Designing a minibinder against a Eubacteriales DUF488 domain-containing protein

Target, a DUF488 domain-containing protein from Eubacteriales: MKKRIFTGNYEECKIGNLISISGDRGKSVGFTGKSIPQLAPKRKFWEIWHNNIGKIPEEQNNRYYIEEYYKQVLSQIDIEEVLKDEKDPILLCYEKEGQFCHRHVLAEFINLKYGIYVPDISISEDLEIIEHKKPEYIREILQKLMEKEVER

Starting binder: QSRREVIKELRKEIEKKAKGMSFKDAKKEVEKLVKEKPELSDIDVSHQLEENLINGKIVHYLVPQFIPKKLEPGDELFFIALVKIKSV

Predicted starting complex, target first:
């Protein structure tokens, strides 16, 4: 797959080919653009993860989320097909810089599967791109999950 | 002159030269100006169309995005969207 793909959040990305990957399509913040709901988390594991915020160690909670998002969404979907007609998309969810989000898991999965670097970005008021780091443990967890599938 | 500064100056030049052009002509002008800058040889122009509601009217803008031909970690990214060019 030969494509440029970005991730970002609704508040900090207001220009470009903006596409929601949230379950509510960004409606809570008034987003009215395109969506790819097939890339959204499933409600049940999202609710479990959300209810555990602040109650268990963050990385432990995020490991659960990564594993379920991989199992129920990423491993089931042809990302090349769902993005085939999108030029330079910015895939959006709610969480701001420094907050864990399924967009980070998606970005690392695309990189591991297709060799495409997917930066997580914001766009400043001066129209400059700012790249944000993703937690390194996301990639580690995904690599292990994907290796288990190959072993079979 | 850094590539970021070249892009910022190019944005100003585009705003001036593309004023009043059709989208077809504005696309050609933007692509010409980018090709004239050897510092931007690794940059593609991705033209997006944007709609805004202004004073009860839908206004269309051409949004040229300057995007690296290949996205790589570690270096600064260039502007995704630089200039809104209003439709006639």

All structures and effects on binding described here come from calculation, not experiment.

What does R4H/Q65N do to the starting design? It scores far below it, with no reliable binding mode predicted. Binder Arg4 originally forms a salt bridge with target Glu128, which the shorter, mostly neutral histidine is unlikely to preserve. Binder Gln65 only grazes target Gly16, Asn17 and Asp88. The starting design remains the baseline.

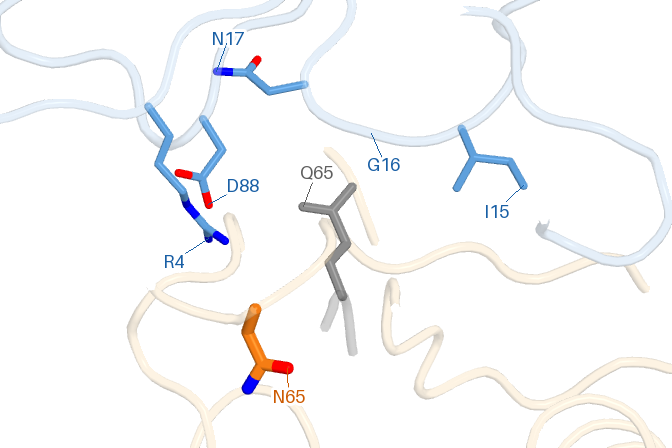
Q65N near target Gly16, Asn17 and Asp88, with the old side chain gray, the new one orange and target residues blue. Throughout, dashed lines are the polar contacts of just the one model drawn; some don't hold up in repeat predictions, and the text doesn't count them.

How does E72L/I80V fare? The calculation strongly disfavors it and cannot place the binder with confidence. The binder's loop residue Glu72 has only marginal contact with target Tyr117, whereas its strand residue Ile80 rests against target Ile123 and Ile129. Valine may be too short for that hydrophobic patch, though neither edit is tested alone.

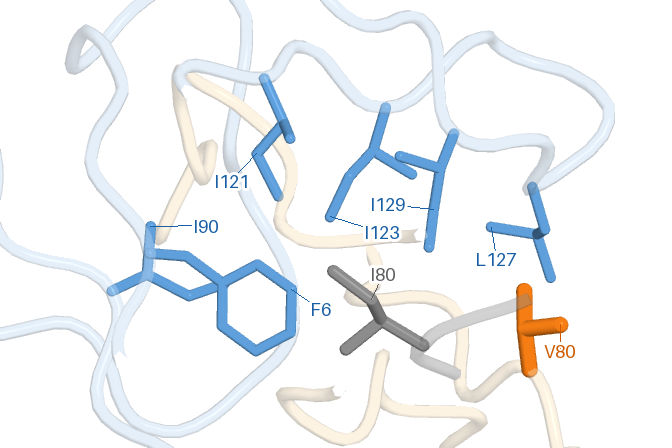
I80V, laid onto the baseline pose, near target Ile123 and Ile129.

What follows from K8R/I67A/L82M? The modelled interface improves, and this variant becomes the baseline. Binder Arg8 keeps the lysine's salt bridge to target Glu128, and Met82 lies against target Ile15, where leucine only brushed Leu127. In the binder's second strand, Ala67 gives up isoleucine's contacts with target Phe6 and Asp88 but gains a backbone hydrogen bond to target Arg4. Binder Pro68 and Asp44 also gain backbone bonds to that arginine, Asp44 at the cost of a salt bridge. A smaller residue at 67 may let the chains approach more closely.

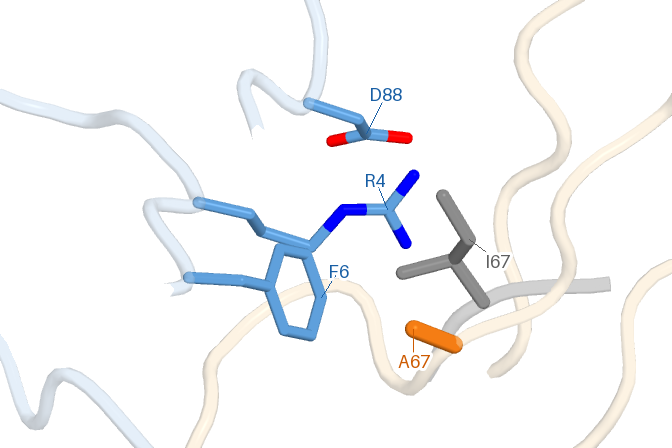
I67A beside target Arg4, Phe6 and Asp88.

What is the effect of S46E/L71Q? It brings a large predicted loss and no dependable pose. In the baseline, binder Ser46 hydrogen-bonds to target Asp88, and binder Leu71 nestles against target Arg4, Phe6 and Pro119. Glutamate would put a negative charge beside the aspartate, and glutamine a polar group on a largely nonpolar surface, so either could be responsible.

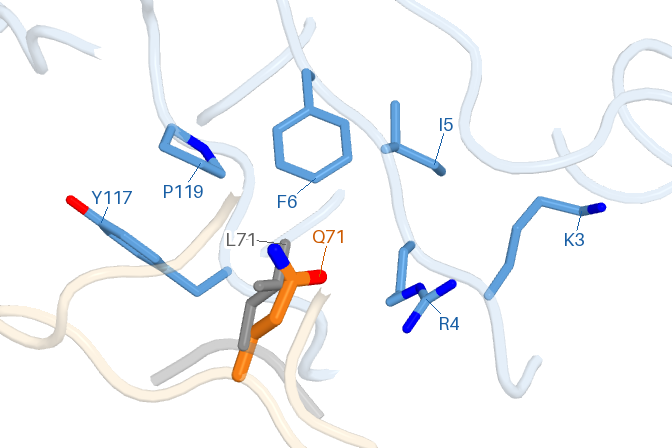
L71Q near target Arg4, Phe6 and Pro119.

How does Q48R/Q65M/D75N compare with the baseline? It is superior by the score and is carried forward. Binder Arg48 adds hydrogen bonds to target Asn17 and the Gly16 backbone, although it sits near the like-charged Lys34. Binder Met65 exchanges glutamine's hydrogen bond to the target Asn17 backbone for packing against Phe6, Asp88 and Ile129, which plausibly suits a flexible nonpolar chain. Binder Asn75 just reaches target Glu131, which the aspartate did not steadily contact.

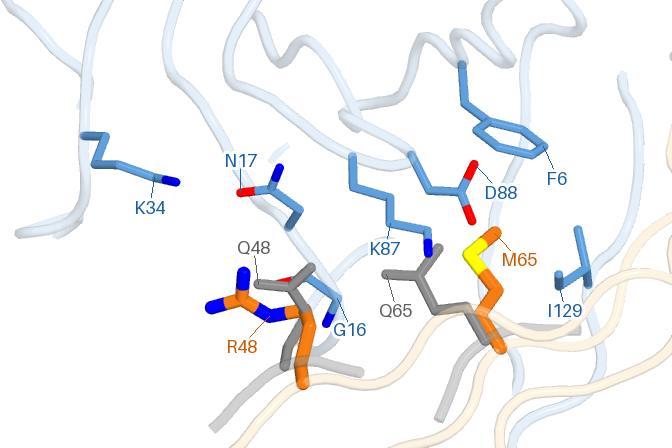
Q48R and Q65M among target Phe6, Gly16, Asn17, Lys34, Asp88 and Ile129.

What happens with D44P/P68Q/L77F? The variant is heavily disfavored, and its placement is uncertain. Binder Asp44 and Pro68 both make backbone hydrogen bonds to target Arg4 in the baseline. Proline at 44 removes a backbone NH, and glutamine at 68 loosens a constrained backbone, so both could disturb this arrangement. Phenylalanine may also fit poorly where binder Leu77 meets target Pro119 and Ile129.

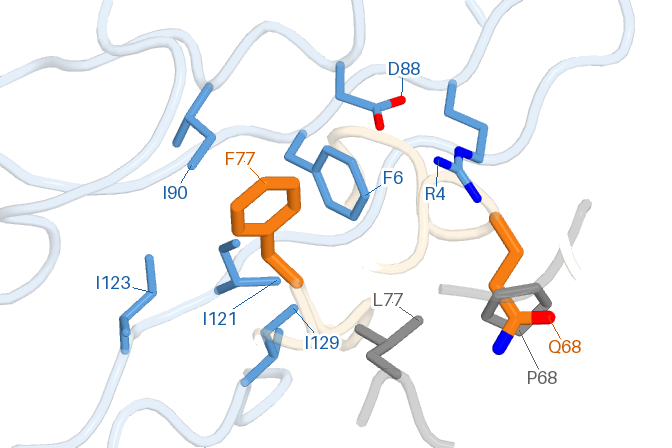
L77F and P68Q, laid onto the baseline pose, with target Arg4, Phe6 and Ile129.

Where does R48F/I54E/N75A land? It scores about level with the baseline, which is kept. Binder Phe48 still leans on target Gly16 and Asn17 but loses arginine's hydrogen bonds, along with its charge near Lys34. Binder position 54 has no lasting target contact either way, and Ala75 skims target Glu131 as asparagine did. The arginine's hydrogen bonds appear dispensable.

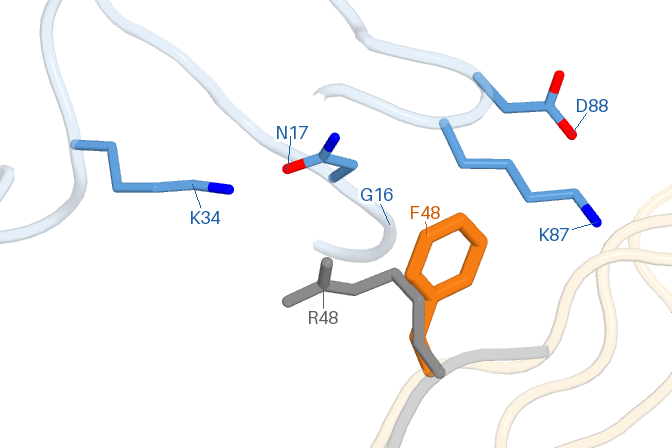
R48F beside target Gly16, Asn17 and Lys34.

What does R48T/L71V/N75H do? The calculation finds little difference, so the baseline stands. Binder Thr48 retains contact with target Gly16 and Asn17, and His75 remains peripheral at target Glu131. Binder Val71 loses target Phe6 but holds on to Arg4 and Pro119, suggesting that a smaller aliphatic side chain can serve in this loop.

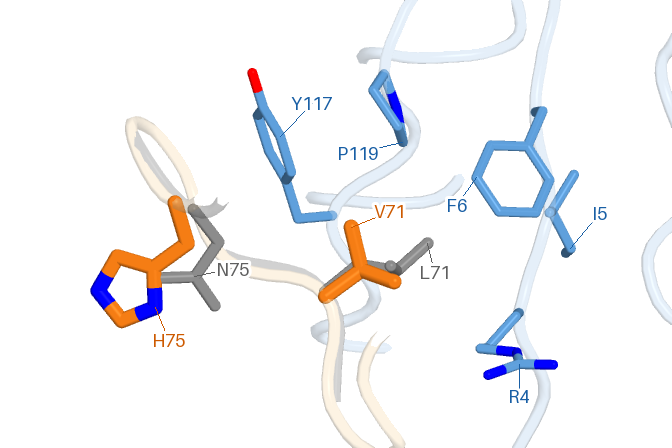
L71V and N75H, with target Arg4, Phe6, Tyr117 and Pro119.

How is R48Q/I80M judged? It yields a predicted gain and becomes the baseline. Binder position 48 returns to glutamine, touching target Gly16 and Asn17 without arginine's hydrogen bonds or its charge near Lys34. Binder Met80 preserves isoleucine's contacts with target Ile15 and Ile123 and its backbone pairing with Leu127, while also reaching Ile129. The longer chain may fill this hydrophobic patch better, though the two edits cannot be separated.

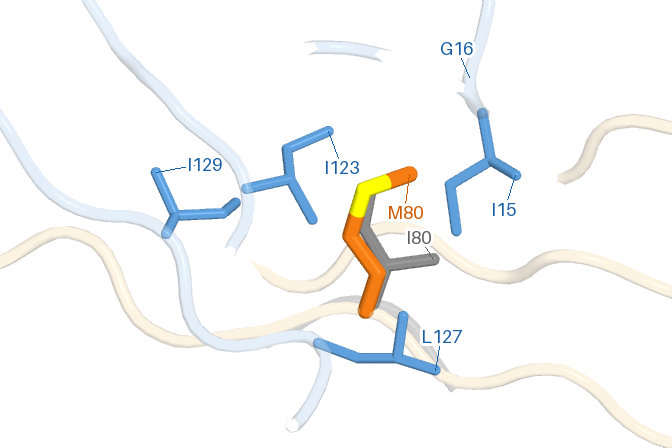
I80M among target Ile15, Ile123, Leu127 and Ile129.

What comes of F66H/G74A/M82I? It falls far below the baseline, and no trustworthy pose emerges. The original binder residues touch the target only lightly: Phe66 at Ile129, Gly74 at Glu131, and Met82 at Ile15 and Leu127. These contacts do not explain the loss, which might instead reflect a disturbance of the binder's own fold.

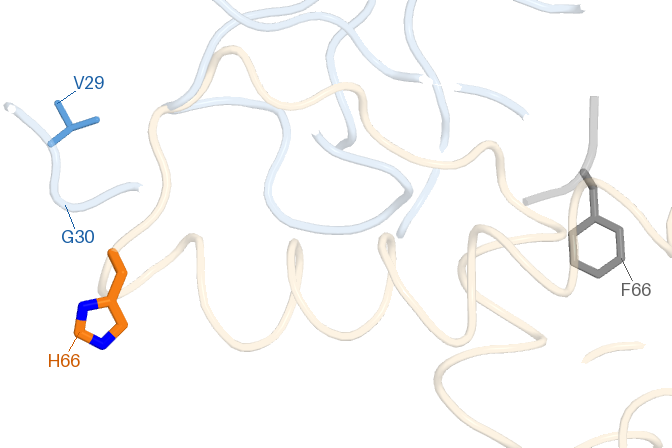
F66H, laid onto the baseline pose, with target Val29 and Gly30.

How does the interface respond to Q48N/L71Y/L77Y? It deteriorates sharply in the model. Binder Asn48 keeps glutamine's contacts. Binder Tyr71 leaves target Arg4 and Phe6 for Tyr117, still touching Pro119 and adding a hydrogen bond to Glu131. Binder Tyr77 loses the leucine's hold on target Pro119, Ile129 and Glu131. The aromatic rings seem unable to occupy the sites that the leucines fill.

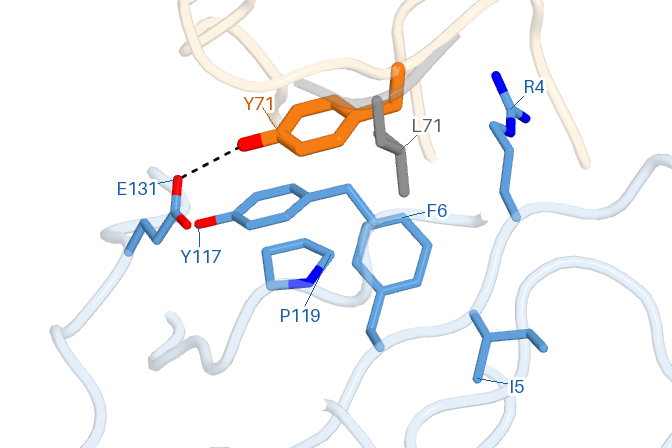
L71Y with target Arg4, Phe6, Tyr117, Pro119 and Glu131.

What is the outcome of Q48H/A67E/K69I? It is markedly inferior by the score. Binder His48 keeps its neighbors, target Gly16 and Asn17, and Ile69 is as peripheral at target Arg4 as lysine was. Binder Glu67 retains the backbone bond to target Arg4 and now presses against that residue and Ile129, while binder Val63 loses target Ile15. A larger, charged group at 67 may fit badly, but the contacts leave the size of the loss unexplained.

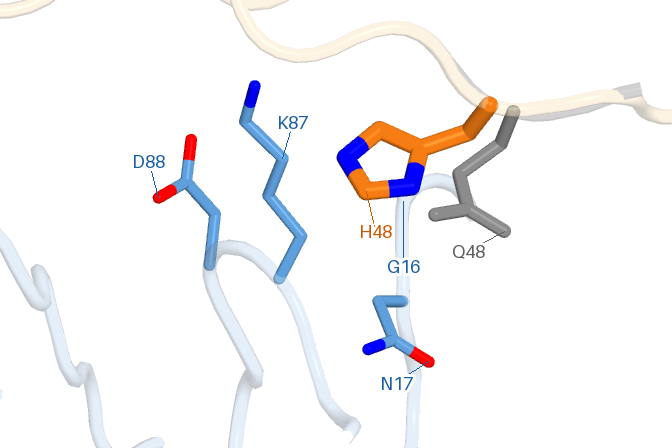
Q48H beside target Gly16, Asn17, Lys87 and Asp88.

How does Q48R/F78P/M80L score? It comes in below the baseline. Binder Arg48 regains a hydrogen bond to the target Gly16 backbone. In the binder's third strand, Pro78 touches target Phe6 but loses phenylalanine's backbone pairing with Ile129. Binder Leu80 stays against target Ile123 and Ile129 but loses Ile15 and the backbone pairing with Leu127. Since proline has no backbone NH to donate, disrupted strand pairing is a likely contributor.

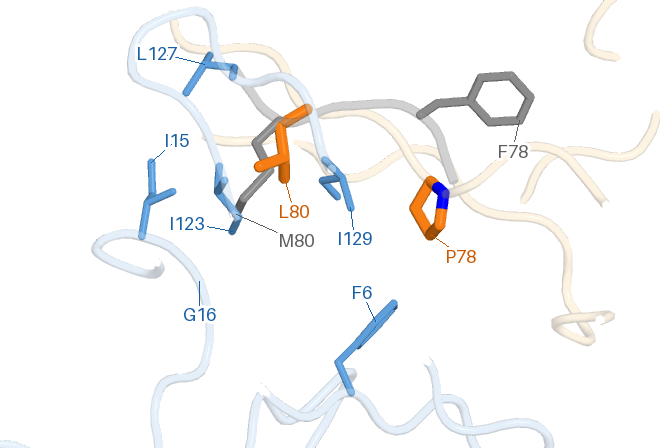
M80L and F78P near target Phe6, Ile15, Ile123, Leu127 and Ile129.

What does the calculation make of K24E/E76N? The score is essentially unchanged, and the edits are not kept. Binder position 24, in a helix, makes no sustained target contact with either charge. Binder Asn76 comes just within reach of target Tyr117 and Glu131, unlike the glutamate. Nearby, binder Phe78 loses its backbone bond to target Ile129 but takes over from Leu77 against Pro119 and Ile129, perhaps an even trade.

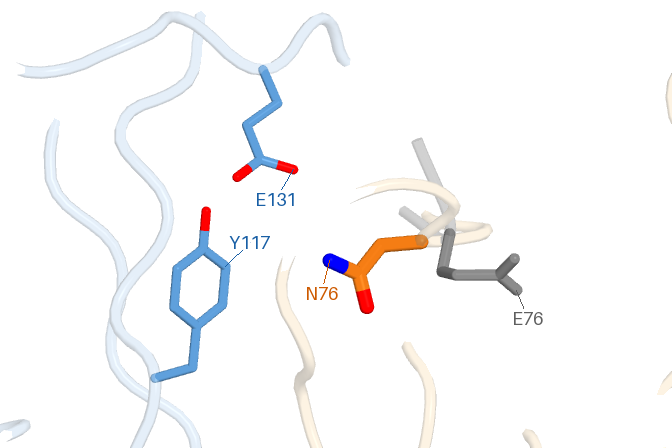
E76N near target Tyr117 and Glu131.

What results from R11H/V63K/P73Q? The calculation disfavors it. Binder Arg11 reaches from the first helix to hydrogen-bond with the backbone of target Asp126 and Leu127, whereas His11 makes no stable contact. Binder Lys63 and Gln73 still meet target Ile15 and Tyr117, respectively. The lost hydrogen bonds are the most visible explanation, though putting polar groups against those hydrophobic residues may also cost something.

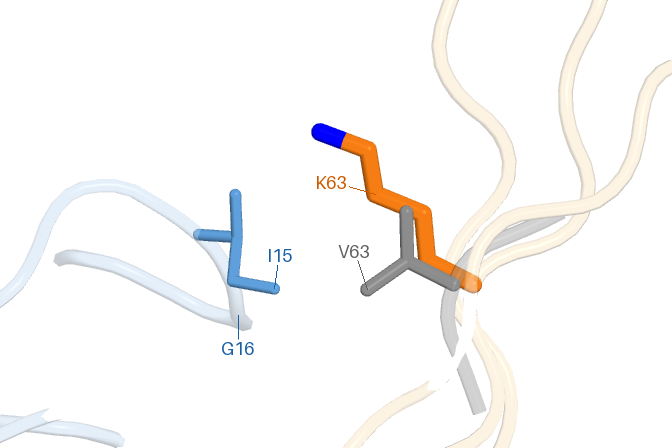
V63K beside target Ile15 and Gly16.

How does A67F/L77I/M82P compare? The predicted loss is large. Binder Phe67 contacts target Arg4, Phe6 and Asp88, much as the original isoleucine did, and the backbone bonds from binder positions 44, 67 and 68 to target Arg4 disappear. This supports the inference that bulk at 67 holds the chains apart. Binder Ile77 keeps target Pro119 and Ile129 but loses Glu131, and Pro82 settles against target Leu127, which methionine only grazed.

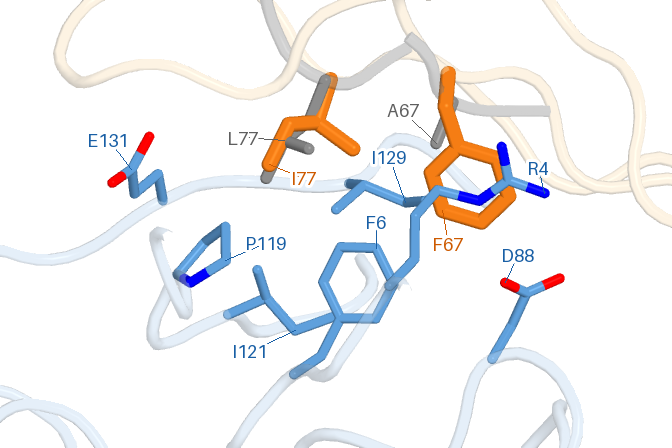
L77I and A67F with target Arg4, Phe6, Asp88, Pro119 and Ile129.

The best design overall is the baseline reached with R48Q/I80M. It differs from the start by K8R/Q65M/I67A/D75N/I80M/L82M and scores far above it, with a confidently modelled interface.

Final binder: QSRREVIRELRKEIEKKAKGMSFKDAKKEVEKLVKEKPELSDIDVSHQLEENLINGKIVHYLVPMFAPKKLEPGNELFFMAMVKIKSV

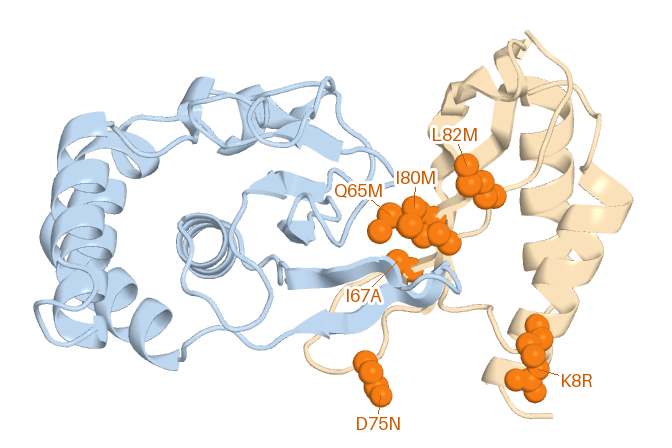
The whole final complex, with the target pale blue, the binder pale orange and side chains that differ from the start as orange spheres.

For this target, the predictions favor backbone hydrogen bonding supported by well-fitted nonpolar side chains, although the edits come in groups and individual roles are inferred. A small residue at binder position 67 goes with backbone bonds from positions 44, 67 and 68 to target Arg4, while binder Phe78 and Met80 pair with the target strand at Ile129 and Leu127. Methionines at binder 65 and 80 cover target Phe6, Ile15, Ile123 and Ile129. Around target Pro119, the preference is for leucine or valine at binder 71 and leucine at 77.

The favored polar anchors are binder Arg4 at target Glu128, binder Arg11 at the target Asp126 and Leu127 backbone, and binder Ser46 at target Asp88. Binder positions 48 and 75 accept varied side chains. The calculations argue against bulk at binder 67, aromatic rings at 71 and 77, glutamate facing target Asp88, histidine in place of the anchoring arginines, and proline at 44 or 78, where the backbone takes part in the interface.